Biochemist: We have a 70-residue minibinder and its target, the cobalamin biosynthesis protein CbiX from Hahella, or possibly one domain of it.

Target: MRSQHSTHQYDHTILLAHGSRDEQWAAPFFELEKALIEKYPSVSVAFMELTSPTIEDSVKMAKTKGARQIAILPLFFATGKHLKTDVPAMLEPLRLQYDVTIDLLPPVGEQNRFRQMMMELVGSLLSEHS

Starting binder: GEEEEEEELEIQALLLEVVLRNLGVVIAHEERKPGGRNSPKVRRLRRQARLIFMHRERVRRRLRRARARR

Predicted starting complex, target first:
């Protein structure tokens, strides 16, 4: 029995992207992964389609390393049809197959820290044009 | 410190880049729909992309300055 739970603690975080037929399209996602892994070793990137690794590839890898509570952080500006329908449908069989908890987080563009970064820019531009 | 600022700026620039790339996929998809190129949705998405692009360039300038000071 878990004596106390922390709903924000994850063993692994998957950074989710769309994917592309263009192999060079994915390069900055892997650069981001590389930059983060030095400080946050339980992070990986994954793609919905057309590019490896897939979400399943990353869930399987995380489980092999002992992860039980996995977060999906979509590297999107906003919530759309993919996050409301497609991704949840993709995750459900993975929860059962790998016996892991998978939480789909709000996309990075809707997170407070990202919004603060964007607000600083907007404020600077408004001051410049006021 | 300066090393922490540079690392944060590097991650911010990469984060803005990947968000922009994912948004580009969405824009391309919506543009292919009938009437999509001039739709209100595509205009909104392009505005969002422009803002993200402008912010990425500001972060990149700050990153270049931080690296030059070292």
């Amino acid at each position: 029995m878990r004596s106390q739970h922390s709903t924000h603690q994850y063993d692994h975080t998957i950074l989710l992207a769309h994917g592309s037929r263009d192999e060079q399209w994915a390069a900055p996602f892997f650069e981001l992964e590389k930059a983060l892994i030095e400080k946050y070793p339980s992070v990986s990137v994954a793609f919905m389609e057309l590019t490896s690794p897939t979400i399943e590839d990353s869930v399987k890898m995380a489980k092999t390393k002992g992860a039980r509570q996995i977060a999906i952080l979509p590297l999107f500006f906003a919530t759309g049809k993919h996050l409301k329908t497609d991704v949840p449908a993709m995750l459900e069989p993975l929860r059962l197959q790998y016996d892991v908890t998978i939480d789909l987080l709000p996309p990075v563009g809707e997170q407070n820290r990202f919004r603060q970064m964007m607000m600083e820019l907007v404020g600077s531009l408004l001051s410049e044009h006021s | 410190g300066e090393e922490e600022e540079e690392e944060e700026l590097e991650i911010q620039a990469l984060l803005l880049e990947v968000v922009l790339r994912n948004l580009g996929v969405v824009i391309a998809h919506e543009e292919r729909k009938p009437g999509g190129r001039n739709s209100p949705k595509v205009r909104r998405l392009r505005r969002q992309a422009r803002l993200i692009f402008m912010h990425r360039e500001r972060v990149r300038r700050r990153l270049r300055r931080a690296r030059a000071r070292r």

How does the binder sit?

Structural biologist: It uses two helices. On the first, I11, L14, L15, L16, V18 and V19 cover a largely hydrophobic target surface that includes F29, L32, L36, F77, F114 and M117, while R21 and N22 hydrogen-bond to the target's backbone. On the second, Q48 and I52 meet target F77, and H55 meets target M118 and L121. All the structures and binding outcomes here are computational predictions, plausible but not measured.

Biochemist: What happens when the binder takes N to K at position 22 and M to V at position 54?

Structural biologist: The candidate ranks far worse, with no reliable binding pose. N22 fits among target A17, F29 and F76 and hydrogen-bonds to the backbone of H18 and L75, which a long, charged lysine may be unable to reproduce. M54 has no steady contact, making position 22 the likelier cause, though the mutations aren't separated.

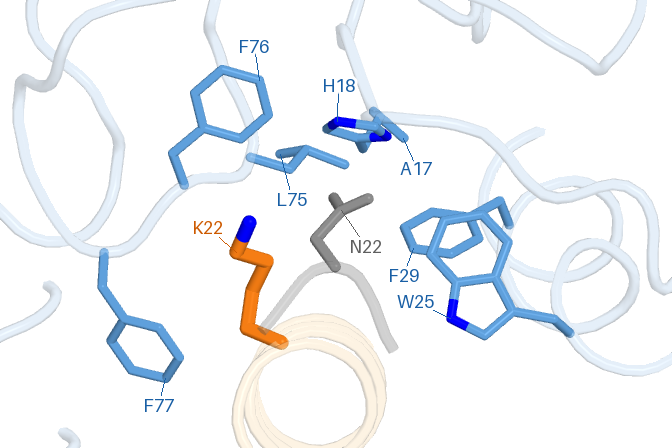
N to K at position 22 near target H18, F29, L75 and F76, with the old side chain gray, the new one orange and target residues blue. Each close-up shows one of several predicted models, with close polar atoms joined by dashes; some don't hold up in repeat predictions, and the text doesn't count them.

Biochemist: And V to A at position 19 with H to R at position 55?

Structural biologist: Predicted affinity decreases sharply, and the placement becomes uncertain. Alanine offers target F77 less surface than valine, while arginine brings a charge toward the target's nonpolar M118 and L121. Either could be responsible.

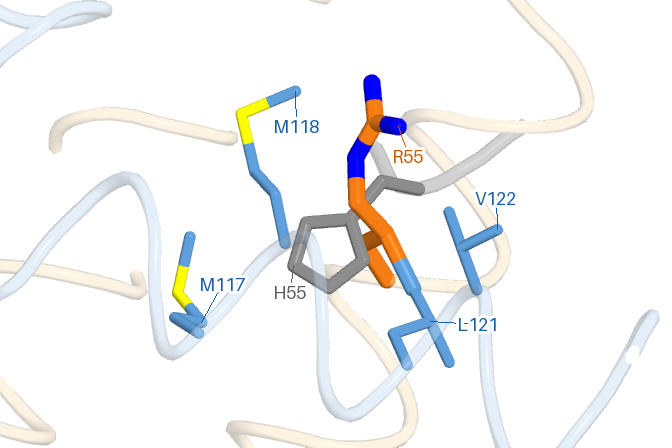
H to R at position 55, with target M117, M118, L121 and V122.

Biochemist: What about L to E at position 16 and N to F at position 22?

Structural biologist: This is expected to be a much weaker binder, and it finds no convincing pose. Glutamate replaces a leucine lying against target F114 and M117, and phenylalanine is bulky and lacks asparagine's hydrogen-bonding amide. I can't divide the loss between them.

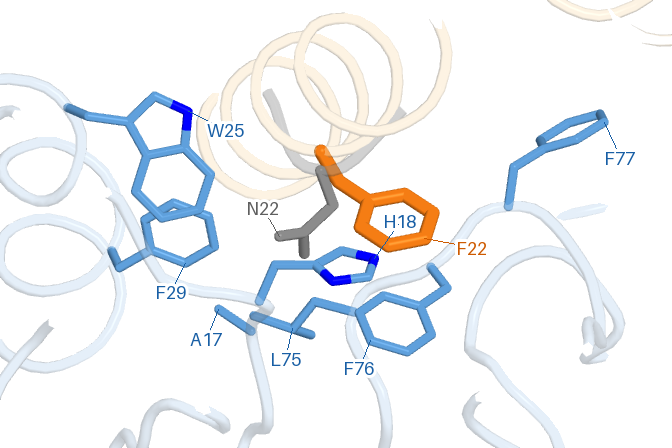
N to F at position 22, overlaid on the parent's pose, with target H18, F29, L75 and F76.

Biochemist: How does V to P at position 26 fare?

Structural biologist: It ranks about the same, so the parent sequence stays. Valine rests against target H18, which proline only grazes, and binder I52 picks up target F114. The contact at position 26 seems dispensable.

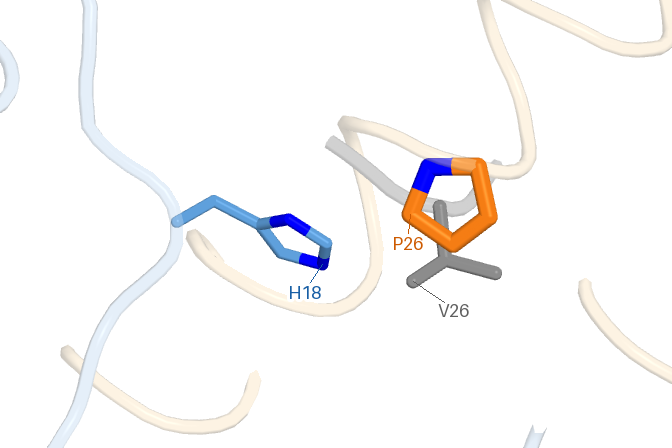
V to P at position 26, beside target H18.

Biochemist: Take I to T at position 11 together with L to D at position 16.

Structural biologist: That pair ranks far worse, and no dependable complex emerges. I11 covers target L36, and binder L16 covers F114 and M117. Both replacements are smaller and more polar, so they plausibly weaken two hydrophobic contacts at once.

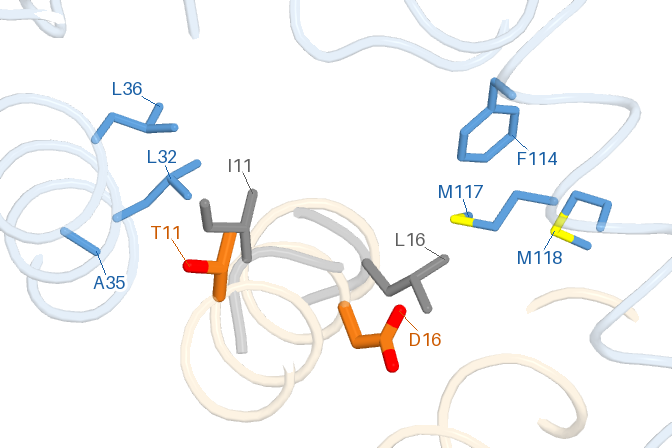
I to T at position 11 and L to D at position 16, with target L32, L36, F114 and M117.

Biochemist: What does N to I at position 22 do alone?

Structural biologist: Predicted affinity decreases steeply, again without a trustworthy pose. Isoleucine is close to asparagine in size, but its side chain cannot hydrogen-bond to the backbone of target H18 and L75. Together with the lysine and phenylalanine candidates, this suggests the site needs a compact polar group despite its aromatic surroundings.

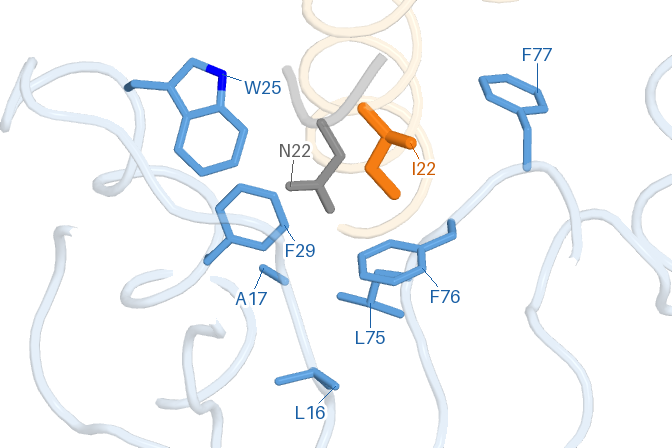
N to I at position 22, with target A17, F29, L75 and F76.

Biochemist: And L to D at position 16 by itself?

Structural biologist: It ranks worse, though it keeps a pose. The short, charged aspartate hardly reaches target F114 and M117, and binder Q12 loses M117 too. Binder E7 also comes near the like charge of target E38. Since the earlier pair fared much worse, threonine at position 11 probably adds damage of its own.

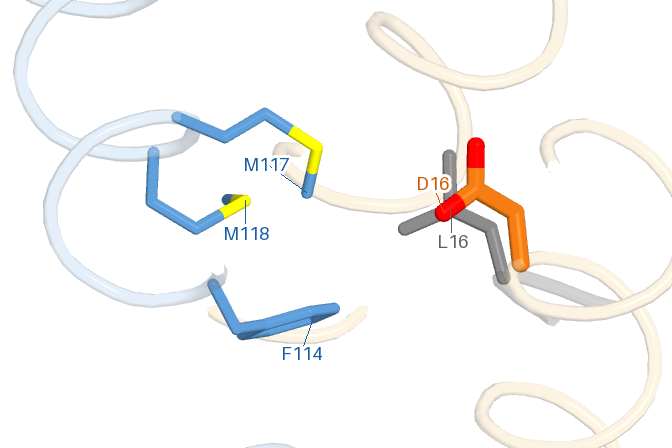
L to D at position 16, with target F114, M117 and M118.

Biochemist: Suppose it's L to V at position 16, with M to L at position 54.

Structural biologist: We expect a much weaker binder. Valine is hydrophobic but shorter, and only skims target F114 and M117, so reach may matter here. L54 gains a faint contact with target L121. The contacts don't explain why this loses more than aspartate alone, and position 54 may contribute.

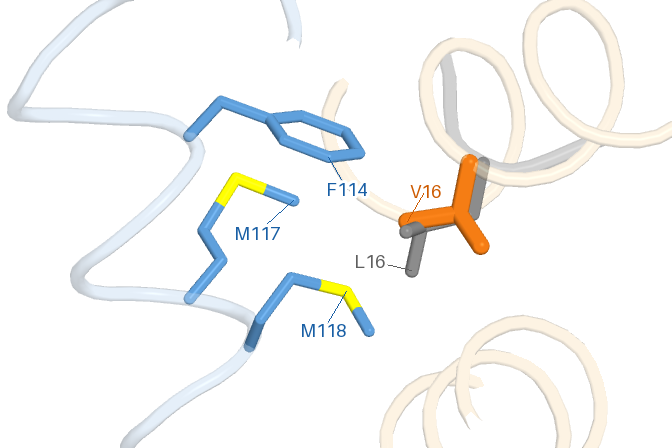
L to V at position 16, with target F114, M117 and M118.

Biochemist: What comes of L to F at position 51?

Structural biologist: Predicted affinity is essentially unchanged. Leucine only brushes target M118, whereas the larger ring settles against M118 and V122, and binder H55 also reaches V122. The added contact brings no clear benefit, so the starting design remains the parent sequence.

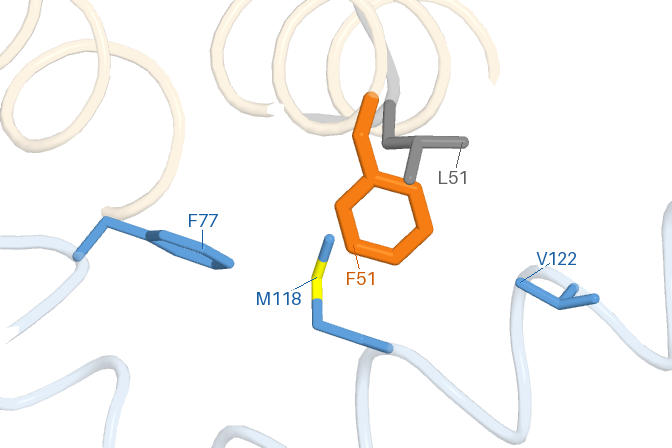
L to F at position 51, with target F77, M118 and V122.

Biochemist: How about E to Y at position 10 and H to M at position 55?

Structural biologist: The candidate ranks better and becomes the parent sequence. Tyrosine lies against target A35, where glutamate had no steady contact. Methionine keeps histidine's contacts with target M118 and L121 and adds M117, as suits a flexible, nonpolar side chain. Binder R58 gains a hydrogen bond to target S124, although binder E7 nears target E38. Neither mutation can take the credit alone.

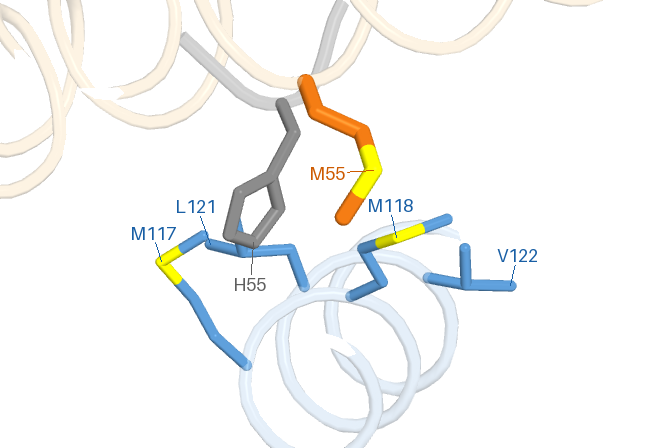
H to M at position 55, with target M117, M118, L121 and V122.

Biochemist: From that parent, what about E to D at position 7 and Q to R at position 48?

Structural biologist: The ranking hardly moves, and neither is kept. The shorter aspartate avoids the close approach to target E38, and arginine leans on target F77 as glutamine does. That repulsion may be minor, unless the two effects cancel.

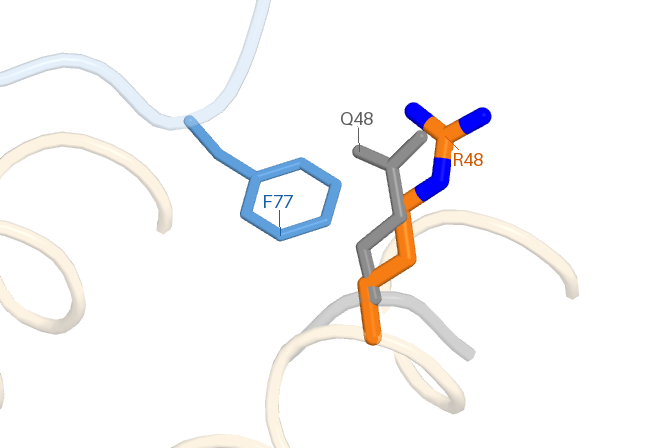
Q to R at position 48, beside target F77.

Biochemist: And M to E at position 55?

Structural biologist: It is expected to bind about as well as the parent sequence. Glutamate still lies along target M117, M118 and L121, perhaps through its nonpolar stem. Binder Q12 loses M117, and R58 loses its hydrogen bond to target S124 and a salt bridge with E128. Methionine stays, but it doesn't appear essential.

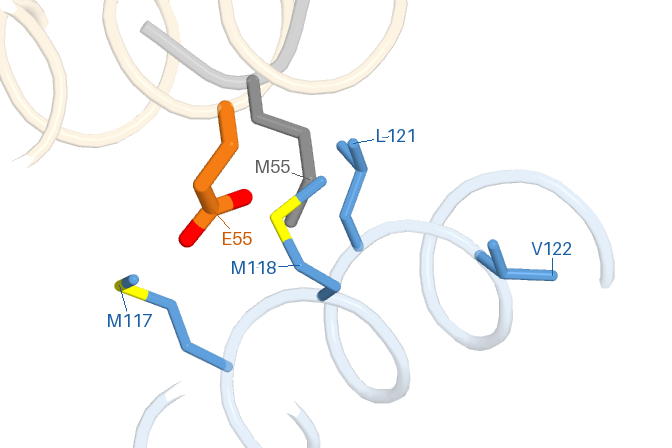
M to E at position 55, with target M117, M118, L121 and V122.

Biochemist: What is the effect of V to P at position 19?

Structural biologist: Predicted affinity decreases greatly, and the binder has no well-defined placement. V19 touches target F77 from within the first helix. Proline lacks the backbone NH that a helix needs, so it may distort the stretch carrying binder V18, R21 and N22. This could reflect helix shape as much as the contact itself.

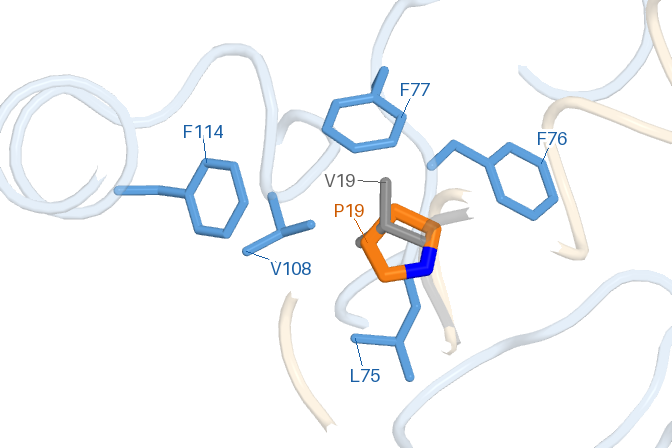
V to P at position 19, with target L75, F77, V108 and F114.

Biochemist: Consider R to I at position 21 with Q to M at position 48.

Structural biologist: Together they rank far worse. Isoleucine still meets target W25, P28 and F29, but lacks arginine's hydrogen bonds to the backbone of Q24 and W25. Methionine preserves the contact with target F77, while binder R58 loses its bond to S124. I suspect position 21, since position 48 accepted arginine, but neither mutation is isolated.

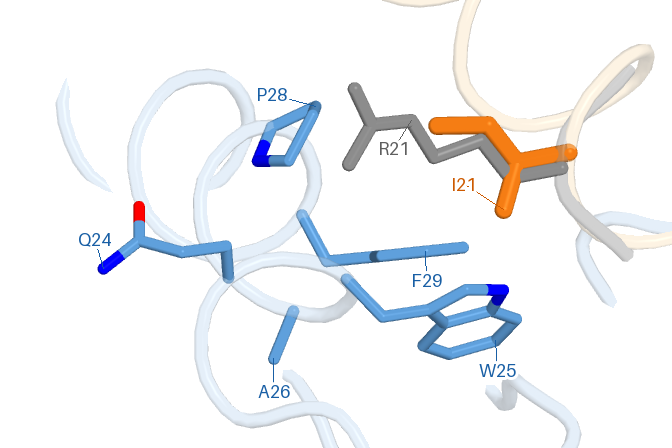
R to I at position 21, with target Q24, W25, P28 and F29.

Biochemist: Where does L to S at position 15 land?

Structural biologist: It is expected to be a weaker binder. Leucine fits against target V108 and F114, whereas the small, polar serine loses both and just grazes L32. That probably leaves a hydrophobic patch poorly filled.

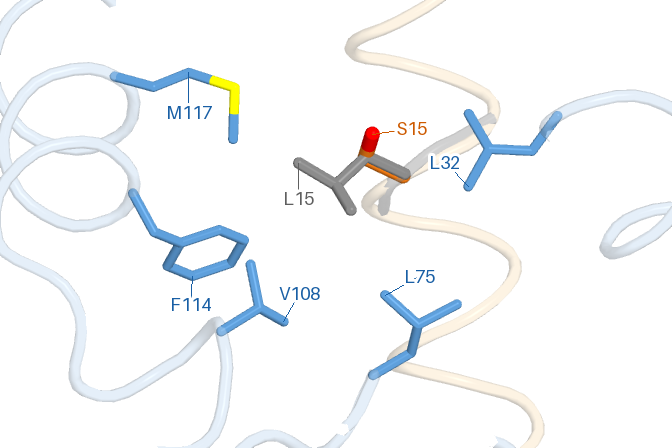
L to S at position 15, with target L32, V108 and F114.

Biochemist: What about Y to R at position 10 and M to F at position 55?

Structural biologist: This ranks level with the parent sequence. Arginine makes only slight contact with target A35, and phenylalanine trades target M117 for V122 while keeping M118 and L121. Binder R62 gains a hydrogen bond to target S124 and E7 moves away from E38, but N22 and V26 no longer nestle against target H18. These shifts may offset one another.

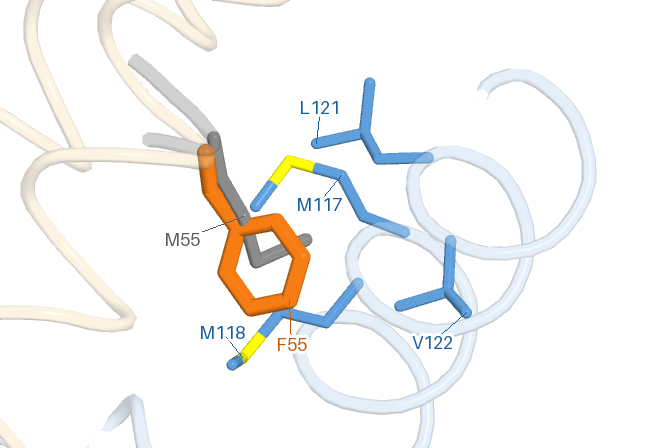
M to F at position 55, with target M117, M118, L121 and V122.

Biochemist: And M to F at position 55 without the other mutation?

Structural biologist: Predicted affinity again holds steady, so the parent sequence stands. The ring makes the same exchange of target M117 for V122. Position 55 seems to accept quite different side chains, and comparing these two candidates suggests that tyrosine at position 10 is replaceable too.

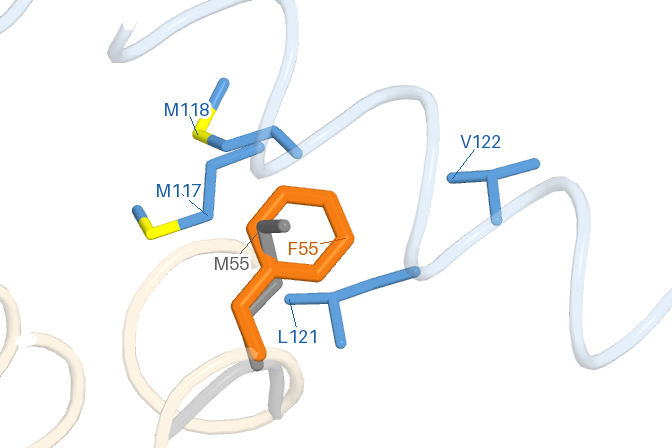
M to F at position 55 as a single mutation, with target M117, M118, L121 and V122.

Biochemist: What does I to V at position 11 give?

Structural biologist: The ranking is much the same, and it isn't adopted. Isoleucine's firm contact with target L36 becomes light contact with L32, A35 and L36, and binder E7 is no longer near target E38. Given the threonine result, staying nonpolar may matter more here than size.

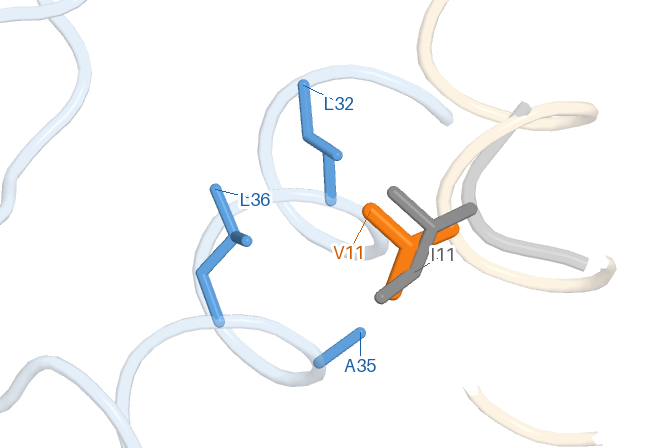
I to V at position 11, with target L32, A35 and L36.

Biochemist: And I to L at position 52?

Structural biologist: Predicted affinity increases, making this the parent sequence. Isoleucine contacts target F77, while leucine reaches F77, F114 and M118. It branches farther from the backbone, which probably fits this hydrophobic patch better. Binder M55 gains target V122, R58 hydrogen-bonds to the backbone of S124, and R62 forms a salt bridge with E120, though V26 loses target H18.

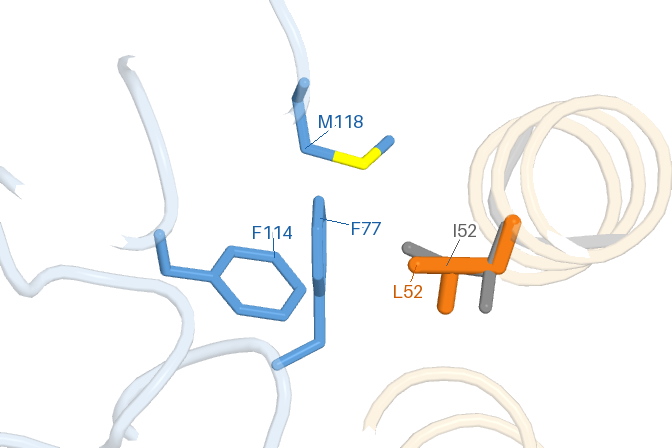
I to L at position 52, with target F77, F114 and M118.

Biochemist: Which design is best overall?

Structural biologist: That one, carrying E to Y at position 10, I to L at position 52 and H to M at position 55. It ranks far better than the start, with a confidently predicted interface.

Final binder: GEEEEEEELYIQALLLEVVLRNLGVVIAHEERKPGGRNSPKVRRLRRQARLLFMMRERVRRRLRRARARR

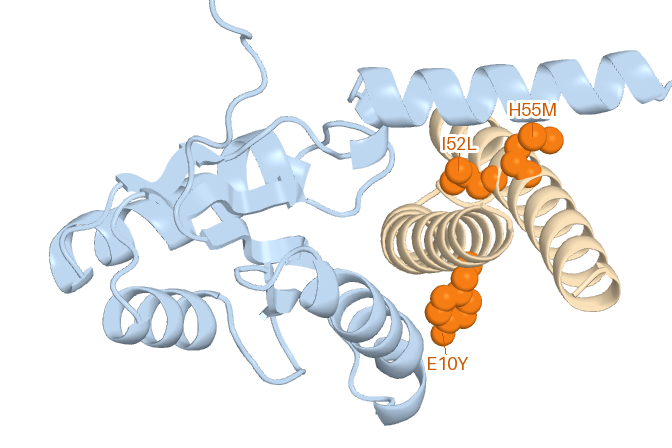
The final complex, with the target pale blue, the binder pale orange and side chains that differ from the start as orange spheres.

Biochemist: So what does this target want from a binder?

Structural biologist: The predictions favor a hydrophobic face with precisely placed polar anchors. On the first helix, that means leucines at positions 15 and 16 against target V108, F114 and M117, valine at 19 against F77, and a nonpolar residue at 11. Binder N22 bonds to the backbone of target H18 and L75, and R21, on less direct evidence, is worth keeping for its bonds to Q24 and W25.

On the second helix, they favor leucine at 52, spanning target F77, F114 and M118. Binder R58 and R62 add polar contacts with target E120, S124 and E128, though neither was mutated. Positions 10, 26, 48, 51 and 55 look more forgiving. The changes to avoid are replacing N22, shortening the leucines at 15 and 16 or making them polar, and putting proline at 19.